# Side-chain replacements in a minibinder against immunity protein 53

A tyrosine on one strand of the target plays two roles in the starting complex, hydrogen bonding to the binder's backbone and packing against two of its phenylalanines. The target is immunity protein 53 of a polymorphic toxin system from Bacteroidota, or possibly one domain of it, and the binder has 91 residues. All structures and binding effects described here are predicted by computation, not measured in a laboratory.

Target sequence: MKIFISPLAKPDWAVDKDVFIEALRTNWKEVIINKIEDESRKYSFTWSITQNDKDVLEGKLDKDGSTFVLESEDYLLLYKCSLYCREFMPSTAHIIFYDENYSFNLELNDKLSKKDFIDVL

Starting binder: NEESESNYPGRFPTNEESIRKVLYNFIMKKIEKLKKQAKEGKDKKELKKKLEKKLKKQRKLAKYAGVSVDELLEESEELREKAEELIELLN

Predicted complex (target, then binder):
């Protein structure tokens, strides 16, 4: 499943890339992080979480620091990583997650239950 | 080239025309799903509740974006036709 986590309006804020990356390493000690220095690229960095030597989740942050892209077939991991990403955005921002086909959307905040997240996928 | 534009639609759109297209897709996809479930004989009362809940959420999203769901329904013959077909299935 590939989802997008994005504000509903043009933000006046940006996720701090270096703070987020440092926190990723603390929370997932075996995370693989690729910084992208090329300004022509849409993503500023990507990360991969592995389990049993297999990539189980890939994440990306856009260069403006406002939109995460997450991809995983482990829906519980997708939920946990989505809430993790949400913590680095202002609590007052209206954030949704949605799919590339525009089949669903739901507000992403700290009150979103695992059941409600997984049921919408 | 390591990253492709085709694999990244970007942030949620902030211009009115693009927001209208995205809202159309969310609403149309939900109507199609509910029509399928109604034809499969699922509980019509529950499907009506799901439709009402979805429309409420889309009106909230539209409000944040400065767009009217009612205007979208008036402007789109296809969306109106699909919504009318769903309403008939749920009655």
């Amino acid at each position: 499943m590939k989802i997008f986590i994005s504000p509903l309006a043009k933000p006046d804020w940006a996720v701090d890339k270096d703070v987020f990356i440092e926190a990723l390493r603390t929370n997932w000690k075996e995370v693989i992080i690729n910084k992208i220095e090329d300004e022509s690229r849409k993503y500023s960095f990507t990360w991969s979480i592995t389990q049993n030597d297999k990539d189980v989740l890939e994440g990306k942050l856009d260069k403006d620091g406002s939109t995460f892209v997450l991809e995983s077939e482990d829906y519980l991991l997708l939920y946990k990583c989505s809430l993790y990403c949400r913590e680095f955005m202002p609590s007052t921002a209206h954030i949704i997650f949605y799919d590339e086909n525009y089949s669903f959307n739901l507000e992403l905040n700290d009150k979103l239950s695992k059941k409600d997240f997984i049921d919408v996928l | 080239n390591e990253e492709s534009e085709s694999n990244y639609p970007g942030r949620f759109p902030t211009n009115e025309e693009s927001i209208r297209k995205v809202l159309y897709n969310f609403i149309m996809k939900k109507i199609e799903k509910l029509k399928k479930q109604a034809k499969e004989g699922k509980d019509k009362k529950e499907l009506k509740k799901k439709l009402e809940k979805k429309l409420k959420k889309q009106r909230k999203l539209a409000k944040y974006a400065g767009v009217s769901v009612d205007e979208l329904l008036e402007e789109s013959e296809e969306l109106r036709e699909k919504a009318e077909e769903l309403i008939e299935l749920l009655n």

Each variant is made from and compared with the parent, the best design so far. Replacements are always in the binder.

## Phe26Lys

Phe26Lys ranks far lower than the starting design. On the binder's first helix, Phe26 packs against target Tyr98, Tyr102, Phe104 and Asn105. With lysine, the complex cannot be modelled with confidence. A flexible, charged side chain is probably ill suited to this largely aromatic patch.

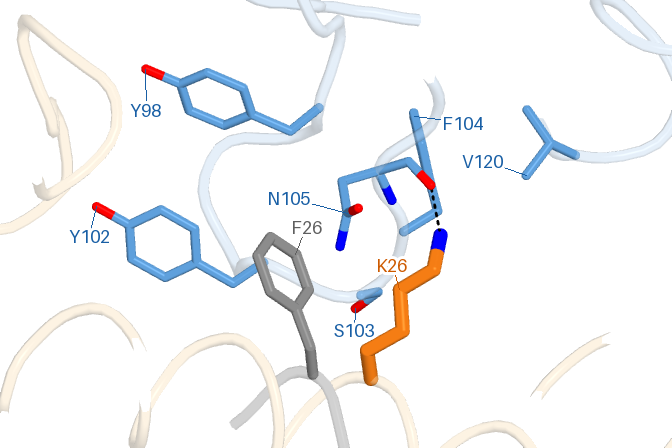
Phe26Lys near target Tyr98, Tyr102, Phe104 and Asn105, with the old side chain gray, the new one orange and target residues blue. Here and below, any dashes link polar atoms that lie close in one sampled model; the text counts only contacts that most of the models share.

## Thr14Ser

With Thr14Ser, the design ranks lower. Thr14, in the binder's opening loop, rests against target Lys10. Serine keeps the hydroxyl but lacks the methyl group, which may help the packing or steady the loop. The variant's placement is too uncertain to tell.

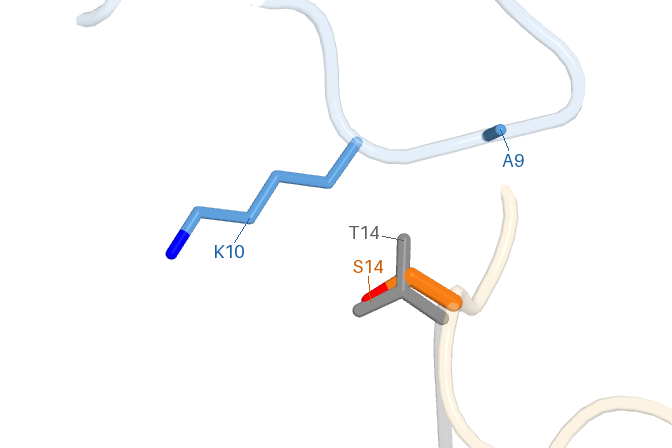
Thr14Ser beside target Ala9 and Lys10.

## Leu23Phe

Leu23Phe ranks far higher and becomes the parent. The leucine, on the first helix, has no consistent target contact, and phenylalanine only grazes target Leu8 and Asn105. Elsewhere, binder Asn25 gains hydrogen bonds to the backbone of target Asn101 and Tyr102, and binder Leu61 reaches target Glu107, while binder Glu5 leaves target Lys42. The larger ring may act indirectly, by settling the helices against the target.

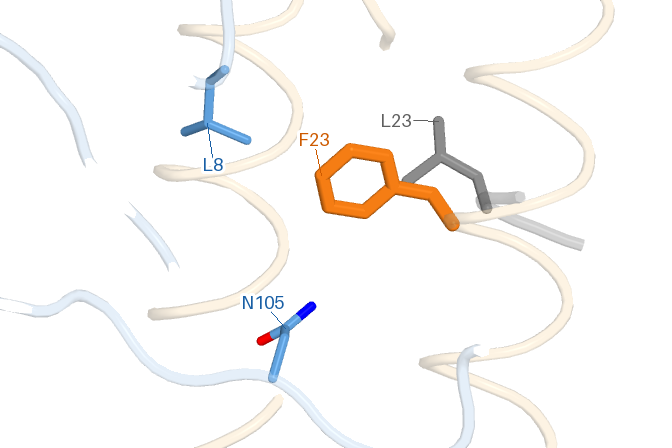
Leu23Phe with target Leu8 and Asn105.

## Lys57Glu

The charge reversal Lys57Glu ranks higher and is carried forward. In the parent, this second-helix lysine has no lasting contact with the target, and glutamate merely brushes target Leu106. So small a contact does not explain the gain.

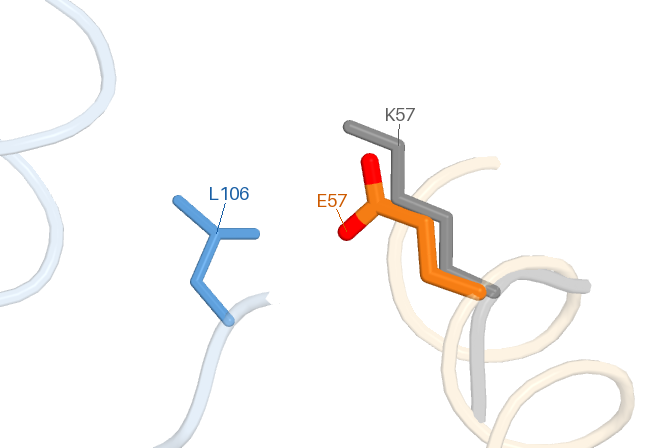
Lys57Glu next to target Leu106.

## Phe12Met

Phe12Met ranks lower. From the opening loop, Phe12 packs on target Leu8, Ile96 and Tyr98, while its backbone hydrogen bonds to Ser6 and Tyr98. Methionine loses the Leu8 and Ser6 contacts, although binder Phe23 now packs on Leu8. A slender, flexible chain may fill this hydrophobic site less well.

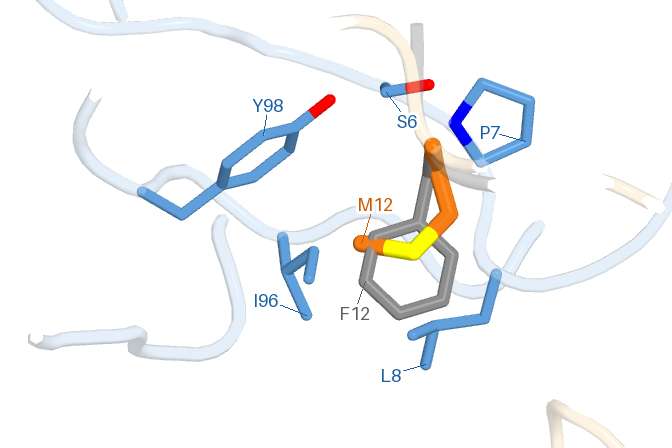
Phe12Met among target Ser6, Leu8, Ile96 and Tyr98.

## Arg11Lys + Phe12Ser

Together, Arg11Lys + Phe12Ser rank far lower. Binder Arg11 loses its salt bridge to target Asp64, and neither new residue keeps a stable contact. The binder shifts, picking up contacts near its N-terminus but losing the hydrogen bond from its Gly10 backbone to target Tyr98. The loop appears to lose its anchorage, though the two replacements cannot be judged separately.

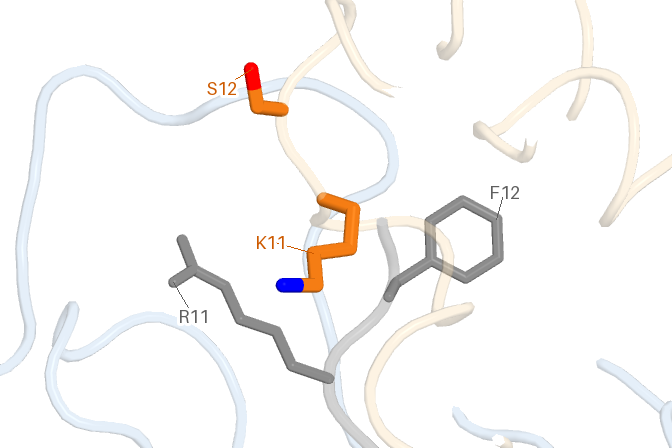
Arg11Lys + Phe12Ser, with the old binder laid onto the new pose and no target residue near enough to draw.

## Leu61Tyr + Leu89Glu

Leu61Tyr + Leu89Glu ranks higher, and both pass into the new parent. On the second helix, Leu61 packs against target Leu8, Ile96 and Glu107. Tyrosine keeps these contacts, adds Asn105 and Leu106, and hydrogen bonds to the Glu107 backbone. Binder Lys54 also gains a hydrogen bond to target Asn105. Position 89, on the fourth helix, has no regular target contact either way, so tyrosine is the likelier contributor, but it is not tested alone.

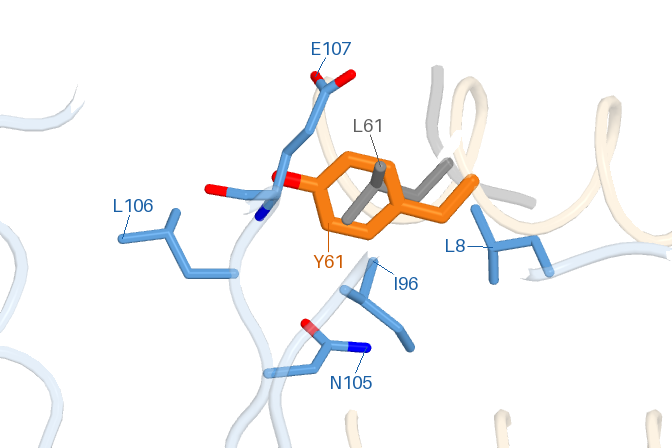
Leu61Tyr against target Leu8, Ile96, Asn105, Leu106 and Glu107.

## Asn25Phe

Asn25Phe ranks about level with the parent, which is retained. Asn25, on the first helix, now only skims target Tyr102. Phenylalanine packs against it, and binder Lys29 gains a hydrogen bond to the backbone of target Asn101. More contact evidently need not mean stronger predicted binding.

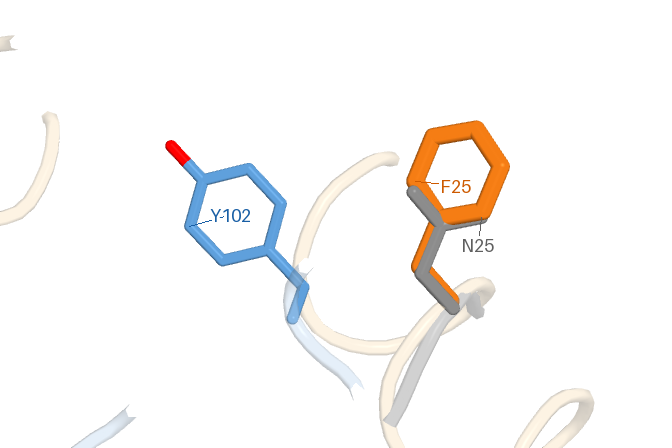
Asn25Phe beside target Tyr102.

## Arg11Thr + Ala65Val

The pair Arg11Thr + Ala65Val ranks lower. Threonine gives up the salt bridge to target Asp64 for glancing contacts with Ser6, Asp62, Ser66, Thr67 and Tyr98. On the second helix, valine packs on target Leu8, as alanine does. Either the lost charge or the added bulk could be responsible.

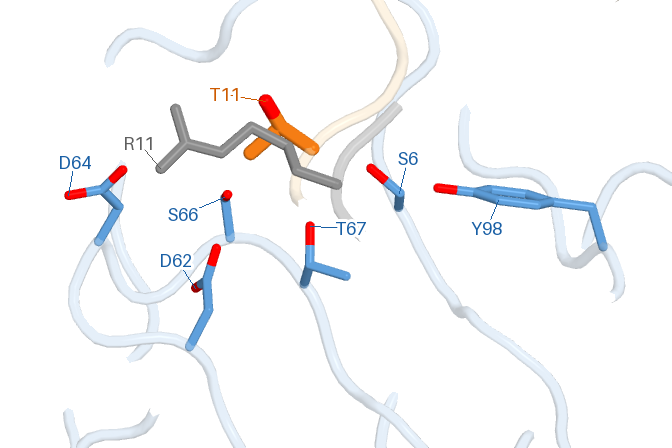
Arg11Thr near target Ser6, Asp62, Asp64, Ser66, Thr67 and Tyr98.

## Asn1Ser + Asn25Thr

Asn1Ser + Asn25Thr leaves the ranking essentially unchanged and is not kept. Neither residue at the binder's N-terminus holds on to the target. Thr25 packs on target Tyr102, while binder Phe26 loses its backbone-to-backbone hydrogen bond with that tyrosine. Position 25 seems tolerant of quite different side chains.

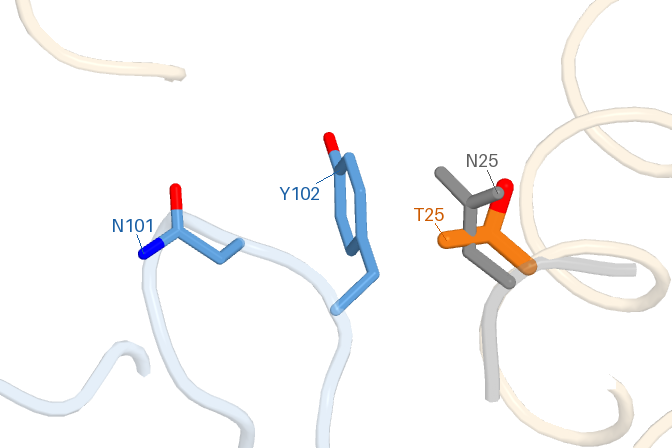
Asn25Thr with target Asn101 and Tyr102.

## Ala65Val

On its own, Ala65Val ranks lower. Valine keeps alanine's contact with target Leu8 and adds Ala9, yet its branched side chain may crowd a close fit. This replacement could account for the decline seen with Arg11Thr + Ala65Val, leaving the value of binder Arg11 unresolved.

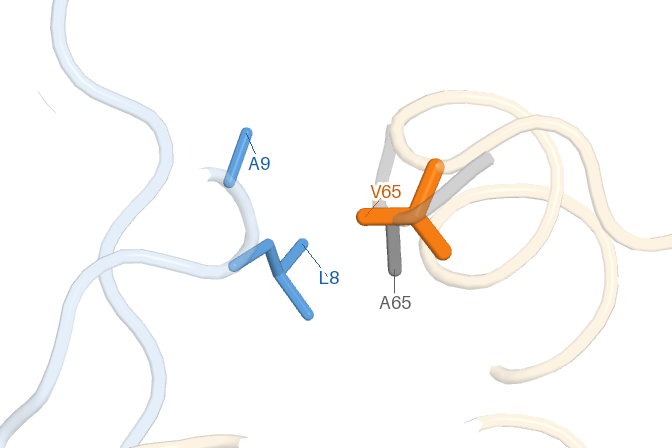
Ala65Val against target Leu8 and Ala9.

## Phe26Tyr

Adding a hydroxyl through Phe26Tyr gives a design that ranks lower. The ring still packs on target Tyr98, Tyr102, Phe104 and Asn105, but the backbone hydrogen bond with Tyr102 disappears. Asn1Ser + Asn25Thr loses that bond without a net penalty, so a poorly accommodated hydroxyl may be the better explanation.

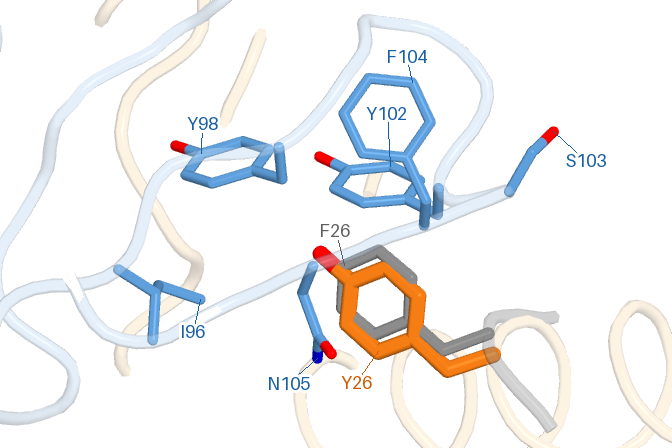
Phe26Tyr among target Tyr98, Tyr102, Phe104 and Asn105.

## Phe26Lys in the current parent

Phe26Lys again ranks far lower. In place of phenylalanine's packing and backbone hydrogen bond, lysine yields no reliable model of the complex. The replacements accumulated elsewhere apparently cannot offset a charge at this position.

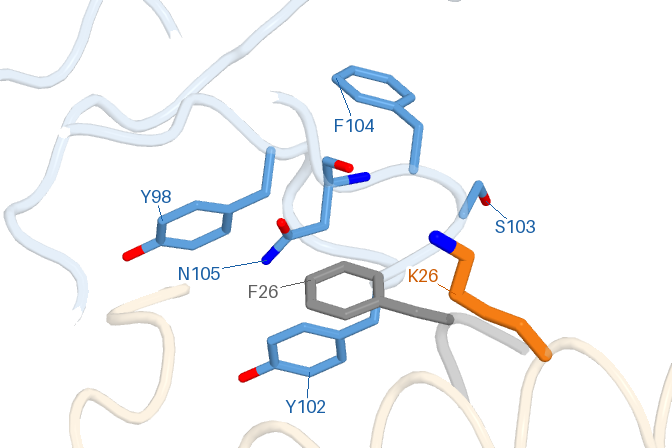
Phe26Lys near target Tyr98, Tyr102, Phe104 and Asn105.

## Tyr61Arg

With Tyr61Arg, the design ranks far lower. Arginine still packs on target Leu8 and Leu106 and forms hydrogen bonds with Asn105, but it loses Ile96 and Glu107. Three other binder contacts also vanish: Lys54 with target Asn105, the Lys60 salt bridge with target Glu107, and Ala65 with target Leu8. Hydrogen bonds seem a poor substitute for hydrophobic bulk here.

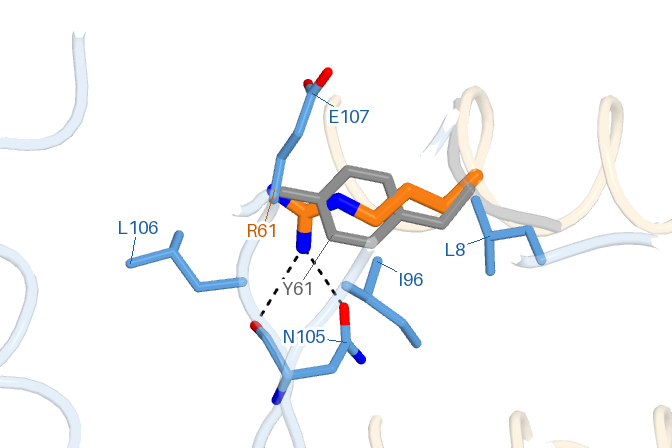
Tyr61Arg with target Leu8, Ile96, Asn105, Leu106 and Glu107.

## Phe26Val

Phe26Val ranks lower. Valine retains target Phe104 and Asn105 but loses Tyr98 and Tyr102, including the backbone hydrogen bond. Binder Lys54 switches its hydrogen bond to the backbone of target Asn105. Valine is nonpolar but probably too short to span the patch.

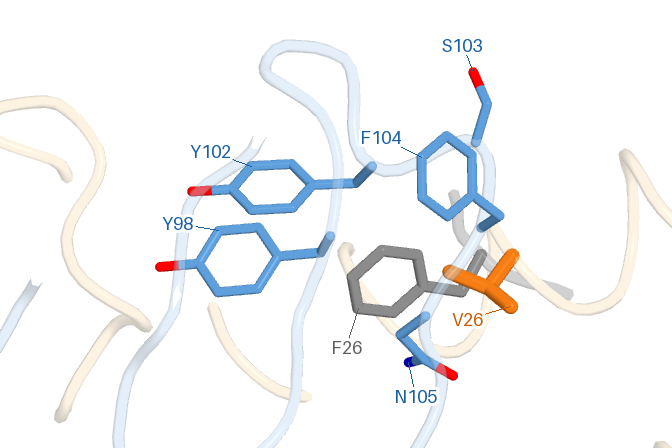
Phe26Val facing target Tyr98, Tyr102, Phe104 and Asn105.

## Phe12Leu

Phe12Leu ranks about the same as the parent and does not displace it. Leucine keeps the packing on target Leu8, Ile96 and Tyr98 and the backbone hydrogen bond to Tyr98, while binder Lys54 gains one to the backbone of target Asn105. Like methionine, leucine loses the bond to target Ser6, so its better showing may come from still reaching Leu8.

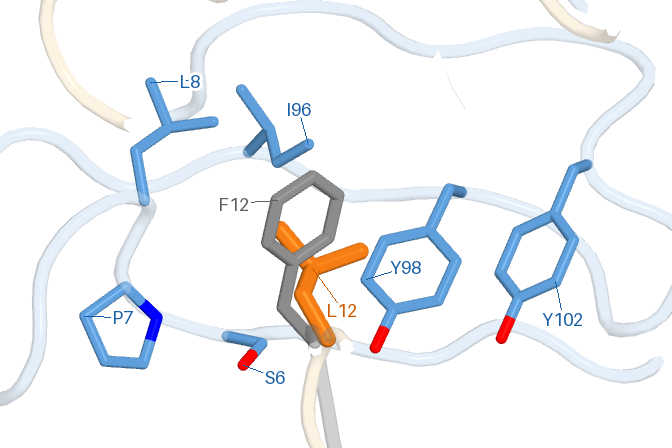
Phe12Leu among target Ser6, Leu8, Ile96 and Tyr98.

## The final design

The best design carries Leu23Phe + Lys57Glu + Leu61Tyr + Leu89Glu. It ranks far higher than the start, and its interface is predicted with confidence.

Final binder: NEESESNYPGRFPTNEESIRKVFYNFIMKKIEKLKKQAKEGKDKKELKKKLEKKLKEQRKYAKYAGVSVDELLEESEELREKAEELIEELN

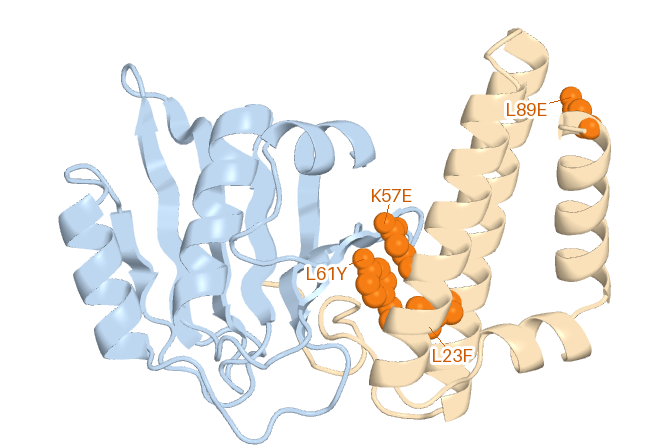
The final complex, with the target pale blue, the binder pale orange and side chains that differ from the start as orange spheres.

## What the target wants from a binder

The predictions favor three main packing residues. Binder position 26 needs a large nonpolar ring against target Tyr98, Tyr102, Phe104 and Asn105, with phenylalanine the best tried. Position 12 takes phenylalanine or leucine against target Leu8, Ile96 and Tyr98. Position 61 suits tyrosine, which spans target Leu8 and Ile96 and hydrogen bonds to the Glu107 backbone. Phe23 and Glu57 are also favored despite little direct contact, while position 25 appears permissive.

Modelled salt bridges surround this core, joining binder Glu3 to target Arg41 and Lys60, binder Arg11 to target Asp64, and binder Lys60 to target Glu107. Their individual worth is not established.

The predictions argue most strongly against lysine at binder position 26, arginine at 61, and the Arg11Lys + Phe12Ser pair. They also disfavor tyrosine or valine at 26, methionine at 12, serine at 14, and valine at 65, where a small alanine fits better against target Leu8.